# A helical minibinder against the cysteine metabolism repressor

The target is the cysteine metabolism repressor from Bacillota, or possibly one domain of it: MKLSTRGRYGLMAMYHLAENYGEGPLSVNYIAEAEDLSVAYLEQLFSRLKTRKLVKSIRGAQGGYVLARPPEEIAIGDVISALEGEMSFSCCSAEDEISCERGEACSAKSILDRIQAQVDSVLDSMTLADMRQ

The starting binder has 81 residues: SAAEEARNANPEEDAFNARMEKKNPQKLQDQLEFLIEFYAEKVEQAKAEGAEPEELEKYQRMHRKYQRKLKEFLARQAALQ

Modelled complex:
Amino acid sequence: MKLSTRGRYGLMAMYHLAENYGEGPLSVNYIAEAEDLSVAYLEQLFSRLKTRKLVKSIRGAQGGYVLARPPEEIAIGDVISALEGEMSFSCCSAEDEISCERGEACSAKSILDRIQAQVDSVLDSMTLADMRQ
Amino acid sequence: SAAEEARNANPEEDAFNARMEKKNPQKLQDQLEFLIEFYAEKVEQAKAEGAEPEELEKYQRMHRKYQRKLKEFLARQAALQ
Repeated sequence: MKLSTRGRYGLMAMYHLAENYGEGPLSVNYIAEAEDLSVAYLEQLFSRLKTRKLVKSIRGAQGGYVLARPPEEIAIGDVISALEGEMSFSCCSAEDEISCERGEACSAKSILDRIQAQVDSVLDSMTLADMRQ
Repeated sequence: SAAEEARNANPEEDAFNARMEKKNPQKLQDQLEFLIEFYAEKVEQAKAEGAEPEELEKYQRMHRKYQRKLKEFLARQAALQ
């Protein structure tokens, strides 16, 4: 399984907010400059993160974004899920269950479910605080 | 069209895209593909929720804007080999 660029860029953006946690909001322009990302791209990426309640927007001339919770309370898996959607190794995942003709007869499902569980466990055990030096 | 291009014009975004195309074209492509997907989703959501026609038209226009930018970018990349 390969983390897409949106997941990677989202973690990089969230890292900036985590580093600045408690120091006030960071503007989209600041993060865009630091990471060579377009303002348009970052605004929509933060829109998804805000919908998932991982960030809050602050209005005003000194506004921008802050984390919705302390960095140690935001799992890496929460960020990735917000940006990638649910990542599944099998077509029998919750989203594709109706379209999978094999259902429980799929011979690979047992192994893929076990792999999925281990990946989920790792992603849920790491937080934004783990990205800080 | 020229009229649609004028409505969509963003000089700062155009300057960023020009710089990024030279510096890291794959990164620019990734960002354009995300924006296309984002606005495609907004169009579908707006249709499902019965959004005002002006709001739906705005999302459709933005979707077309980024589709055109990606198409033009890919054409320039193919010309470079």

The site on the target combines a helical stretch bearing Thr5, Arg6 and Tyr9, a loop formed by Asp36, Leu37 and Ser38, and a helix presenting Ala40, Tyr41, Gln44, Leu45 and Arg48. The binder meets the loop with its second helix and lays its third across the site. All structures and outcomes here are computational predictions, and none comes from an assay. Changes always refer to the binder, and each variant is built on and compared with the best design so far.

## Along the third helix

The first variant, Glu13Trp/Asp30Tyr/Gln31Arg, is computed to be unfavorable. Originally, Glu13 grazes target Ala40, Asp30 rests on target Thr5, and Gln31 lies against target Leu37 and Tyr41 while hydrogen-bonding to the backbone of Ser38. With three larger side chains, the binder cannot be placed reliably, so the loss cannot be traced to any one.

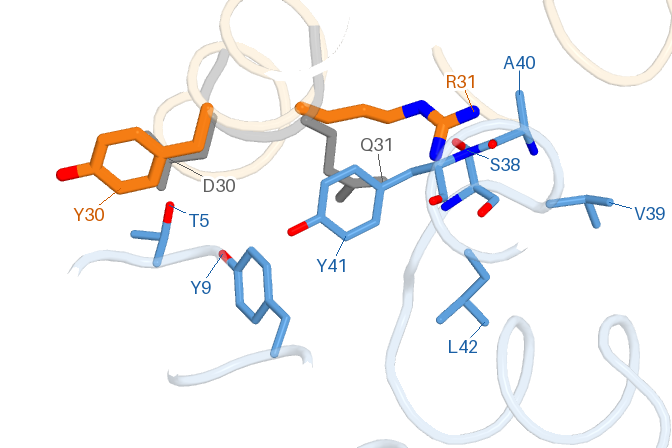
Gln31Arg and Asp30Tyr, laid onto the earlier design's pose near target Thr5, Tyr9, Ser38 and Tyr41, with old side chains gray, new ones orange and target residues blue. Only one of the repeated predictions is pictured each time, with dashes for its possible hydrogen bonds; the text goes by what most predictions agree on, which may be fewer bonds.

Asp30Leu/Glu41Gln is predicted to be damaging. It removes the carboxylates beside target Thr5 and Arg48, the latter a salt bridge partner of Glu41. Losing negative charge at an arginine-bearing site may be the problem, but the docking is too uncertain to tell.

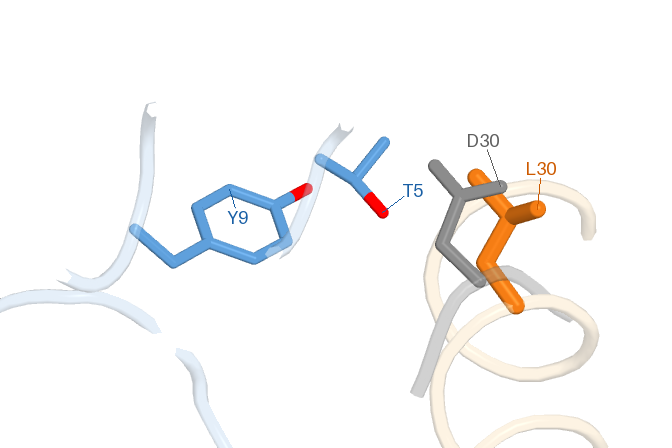
Asp30Leu beside target Thr5 and Tyr9.

Phe34Asp/Lys58Tyr is computed to be strongly favorable, and both changes are carried forward. Phe34 had packed against target Arg6, Tyr41, Gln44, Leu45 and Arg48. The much smaller aspartate forms a salt bridge with Arg6 and hydrogen bonds with Tyr41 and Gln44, although binder Tyr39 loses its own bond to Gln44. Position 58, on the fourth helix, makes no lasting contact before or after. Asp34 is thus the likelier cause, though it is not changed alone.

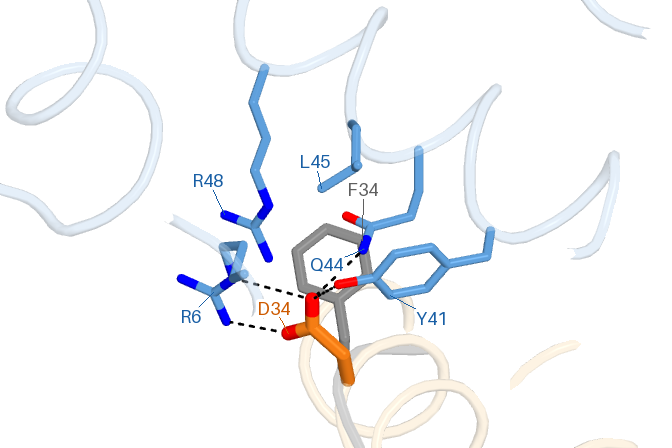
Phe34Asp among target Arg6, Tyr41, Gln44, Leu45 and Arg48.

On its own, Asp34Trp is predicted to be severely damaging. The indole covers the same target residues as the original phenylalanine, but the salt bridge and hydrogen bonds go, as does the packing of binder Leu35 and Phe38 on target Gln44 and Ser47, respectively. Polar pairing appears to be worth more here than broad coverage.

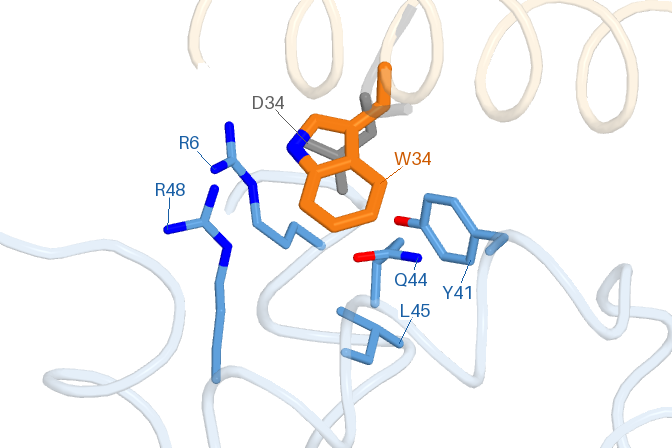
Asp34Trp among target Arg6, Tyr41, Gln44, Leu45 and Arg48.

## The Asp36 loop and its flanking helices

Met20Lys/Phe38His is computed to be very unfavorable. Met20 had rested on target Asp36, and Phe38 on target Gln44, Ser47 and Arg48. Both replacements are more polar and might weaken that packing, but no dependable model of the complex emerges to show it.

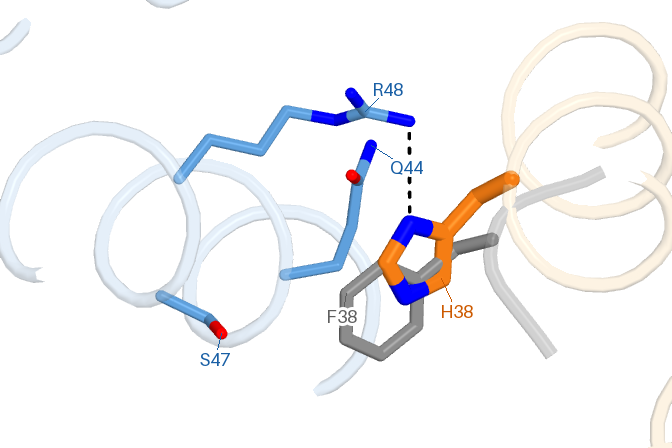
Phe38His near target Gln44, Ser47 and Arg48.

The conservative Met20Leu is predicted to be advantageous and is kept. Leucine touches target Asp36 less than methionine does, while binder Lys23, already its salt bridge partner, now packs against it too. Perhaps the shorter side chain lets the lysine settle closer.

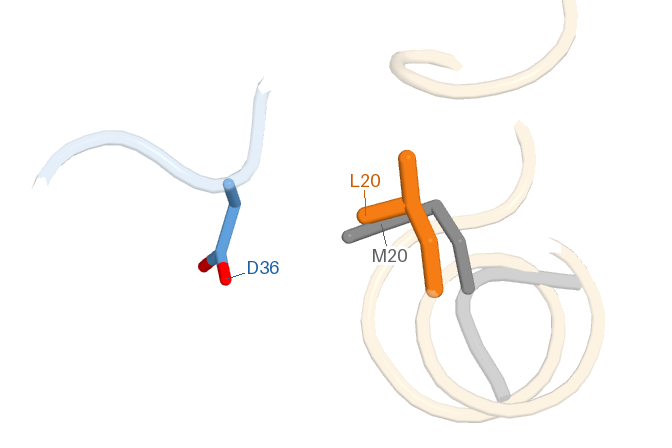
Met20Leu next to target Asp36.

The combination Asp30Glu/Leu35Met/Glu72Arg is computed to be unfavorable. Glu30 stays on target Thr5 and adds a hydrogen bond to Tyr9. Met35 covers target Ala40, Tyr41 and Gln44 just as leucine did, and position 72, on the fourth helix, has no persistent contact either way. The contacts do not explain the loss.

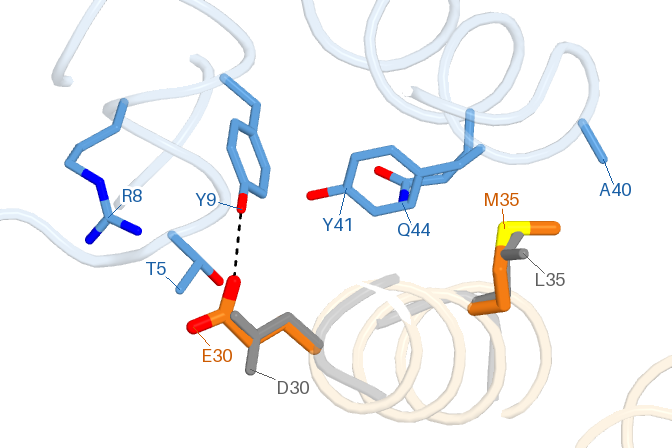
Leu35Met and Asp30Glu with target Thr5, Tyr9, Ala40, Tyr41 and Gln44.

Taken alone, Asp30Glu is predicted to be tolerated, with no clear gain, and Asp30 stays. The longer side chain again reaches target Tyr9, so an added hydrogen bond need not improve a design. The preceding loss presumably involves the other two changes or their combination with this one.

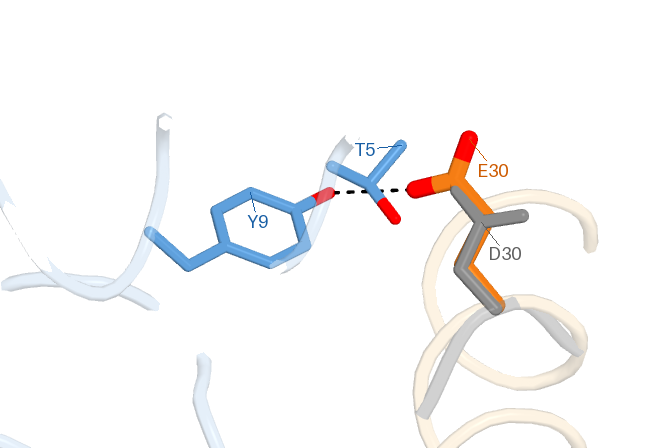
Asp30Glu beside target Thr5 and Tyr9.

Lys27Met/Leu35Met/Lys42Glu is computed to be favorable, and all three changes are adopted. Met27 gives up the lysine's hydrogen bond to the backbone of target Glu35 but still packs on Tyr9 and Asp36, and Met35 keeps the leucine's partners. Where Lys42 only brushed target Ser47, Glu42 forms a salt bridge with Arg48, a plausible source of the gain, though it is not isolated.

Neighboring contacts adjust as well. Binder Phe16 reaches target Ala32, Leu20 packs on target Asp36, and Asp30 bonds to target Tyr9. Asp34 loses its salt bridge to target Arg6 and its bond to Gln44, and now hydrogen-bonds to Thr5, Tyr41 and the backbone of Arg6.

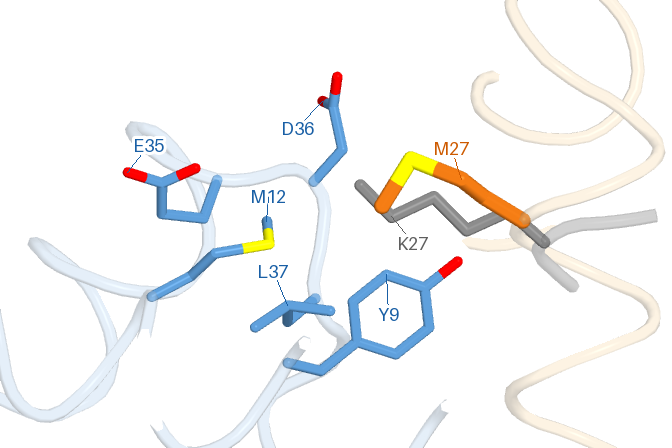
Lys27Met near target Tyr9, Met12, Glu35, Asp36 and Leu37.

For Phe16Tyr/Gln31Met, the predicted effect is damaging. Tyr16 hydrogen-bonds to the backbone of target Asp36 but leaves Ala32. Met31 packs on target Thr5, Leu37 and Tyr41, but cannot make the glutamine's bonds to the Asp36 and Ser38 backbone. The binder shifts, and although Asp34 regains its salt bridge with target Arg6, Leu20 and Lys23 lose their hold on target Asp36.

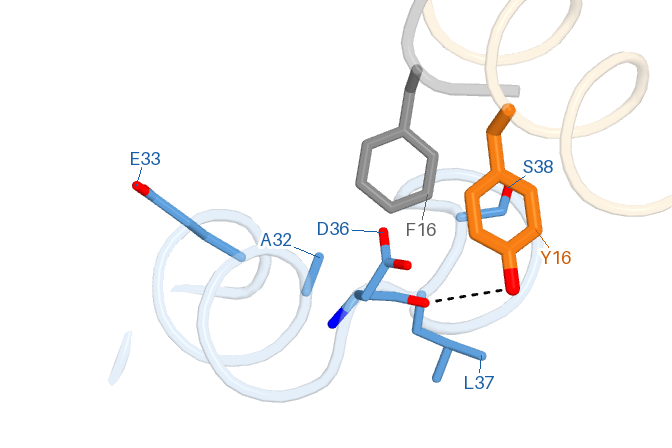
Phe16Tyr against target Ala32, Asp36, Leu37 and Ser38.

Phe16Tyr by itself is computed to be strongly unfavorable. Tyrosine bonds to the backbone of target Asp36 and Ser38, yet it again leaves Ala32, and binder Leu20, Lys23 and Met27 all stop packing on Asp36. Accommodating the hydroxyl seems to cost the close fit around the loop. The smaller loss alongside Met31 suggests that the shifted pose partly compensates.

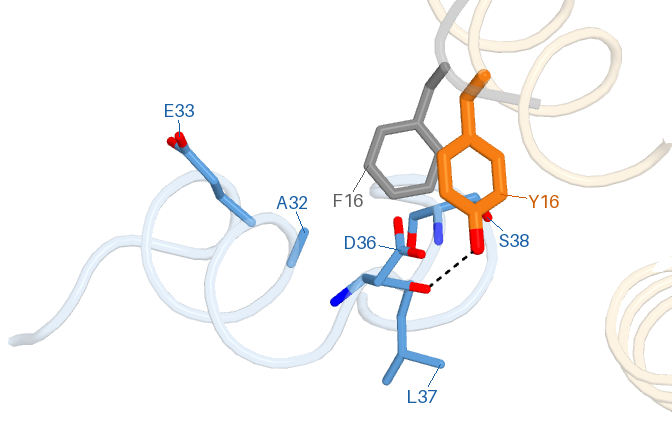
Phe16Tyr with target Ala32, Glu33, Asp36, Leu37 and Ser38.

Lys23Tyr/Gln31Tyr/Glu42Asp is predicted to be highly damaging. Tyr23 makes no stable contact, and binder Arg19 takes over the salt bridge to target Asp36. Tyr31 bonds to target Ser38 but lacks the glutamine's backbone bonds, and packing by binder Phe16, Leu20 and Met27 thins out. Since Asp42 still pairs with target Arg48, the loosened grip on the loop is the more probable cause.

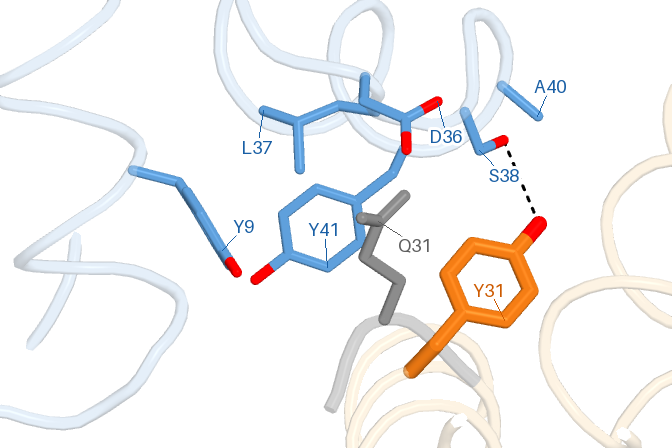
Gln31Tyr near target Asp36, Leu37, Ser38 and Tyr41.

## Between Arg6 and Arg48

Three tyrosines together, Gln31Tyr/Glu37Tyr/Phe38Tyr, are computed to be very unfavorable. They replace the glutamine that holds the loop backbone, a glutamate paired with target Arg6, and a phenylalanine that by now lies against target Arg6, Tyr41, Gln44, Leu45 and Arg48. The binder's placement becomes uncertain, and the three effects cannot be separated.

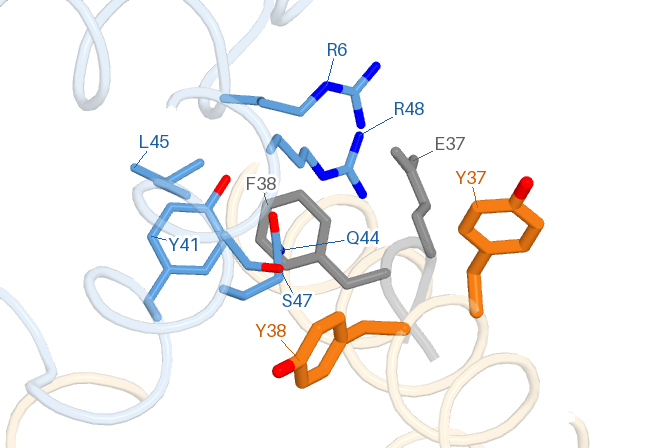
Phe38Tyr and Glu37Tyr near target Arg6, Tyr41, Gln44, Leu45 and Arg48.

Tyr39Trp/Glu42Asp is predicted to be tolerated, making little difference, and is not kept. Trp39 still packs on target Gln44 but drops the tyrosine's hydrogen bond. Asp42 supplies one to that same glutamine while retaining the salt bridge with target Arg48, so the changes may offset each other.

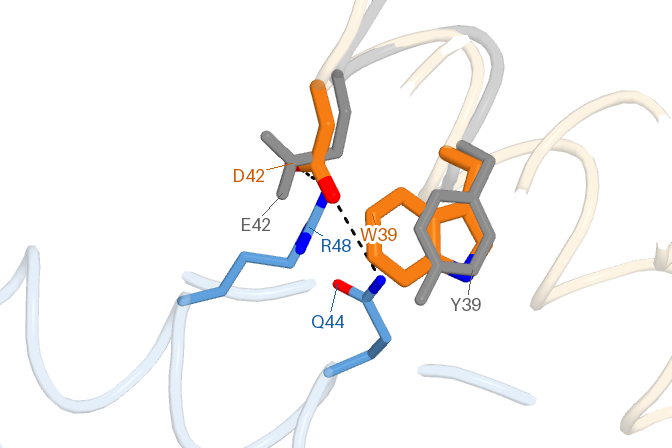
Glu42Asp and Tyr39Trp beside target Gln44 and Arg48.

Restoring two original residues, Met27Lys/Asp34Phe, is computed to be strongly unfavorable. Lys27 recovers its bond to the backbone of target Glu35. Phe34 packs on target Arg6, Tyr41, Gln44 and Leu45 but forfeits the aspartate's hydrogen bonds, and binder Phe16, Leu20 and Asp30 each lose some packing. The resemblance to the tryptophan variant points to position 34, although Lys27 may contribute.

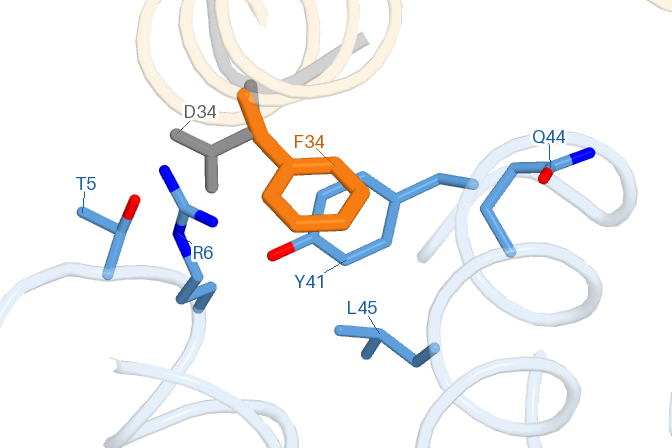
Asp34Phe among target Thr5, Arg6, Tyr41, Gln44 and Leu45.

With Gln26Glu/Asp30Glu/Phe38Met, the predicted outcome is essentially neutral, and the best design so far stands. Position 26 has no regular target partner in either form. Glu30 adds a salt bridge to target Arg8, while binder Phe16 slips off target Ala32. Met38 retains the phenylalanine's contacts, suggesting that a flexible nonpolar side chain can stand in for the ring.

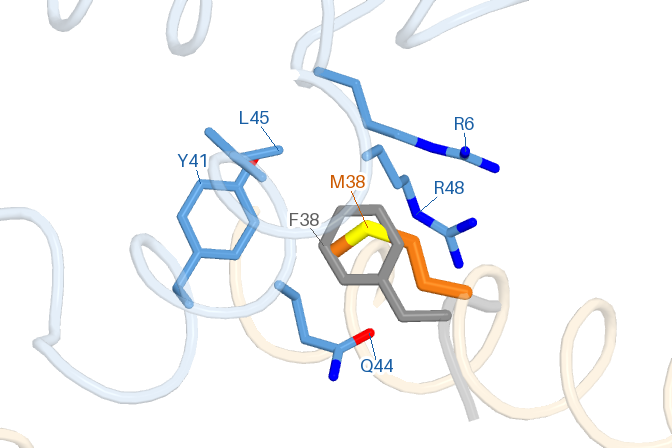
Phe38Met among target Arg6, Tyr41, Gln44, Leu45 and Arg48.

The single change Asp34Val is predicted to be severely damaging. Valine packs on target Thr5, Arg6 and Tyr41, but its side chain cannot hydrogen-bond to them, and binder Phe16, Leu20 and Met27 lose contacts too. Valine is close to aspartate in size, so bulk alone is unlikely to explain the aromatic results. Its poor helix propensity may add to the cost, but the common thread is the missing carboxylate.

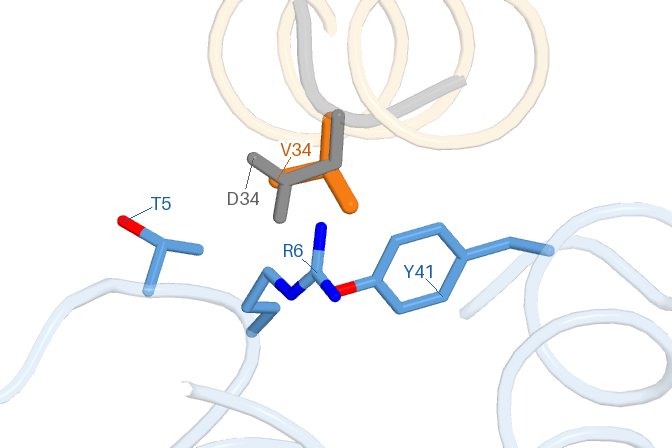
Asp34Val beside target Thr5, Arg6 and Tyr41.

## The interface as a whole

The best design overall carries Met20Leu/Lys27Met/Phe34Asp/Leu35Met/Lys42Glu/Lys58Tyr. It is computed to be much more favorable than the start, and its interface is modelled with confidence.

Its sequence is: SAAEEARNANPEEDAFNARLEKKNPQMLQDQLEDMIEFYAEEVEQAKAEGAEPEELEYYQRMHRKYQRKLKEFLARQAALQ

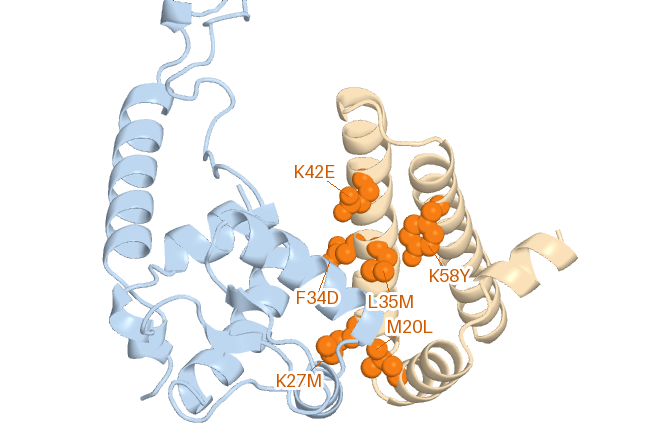
The final complex, with the target pale blue, the binder pale orange and side chains that differ from the start as orange spheres.

The predictions most clearly favor aspartate at binder position 34, hydrogen-bonded among target Thr5, Arg6 and Tyr41. Nonpolar side chains there, small or large, are best avoided. Packing against target Tyr41, Gln44 and Leu45 falls instead to Phe38, where methionine appears acceptable, supported by Met35 and Tyr39. Around them, the favored design pairs Glu37, Glu41 and Glu42 with target Arg6 and Arg48, and places an acid at position 30 beside target Thr5 and Tyr9.

At the target's Asp36 loop, the predictions favor a close fit, with phenylalanine rather than tyrosine at binder position 16 and leucine rather than methionine at 20. Lys23 supplies the complementary charge, Met27 packs alongside, and Gln31 bonds to the loop backbone. Every variant replacing Gln31 fares worse, though each also carries other changes. Above all, the predictions argue against gaining a new contact at the expense of the packing around this loop or the hydrogen bonds of Asp34.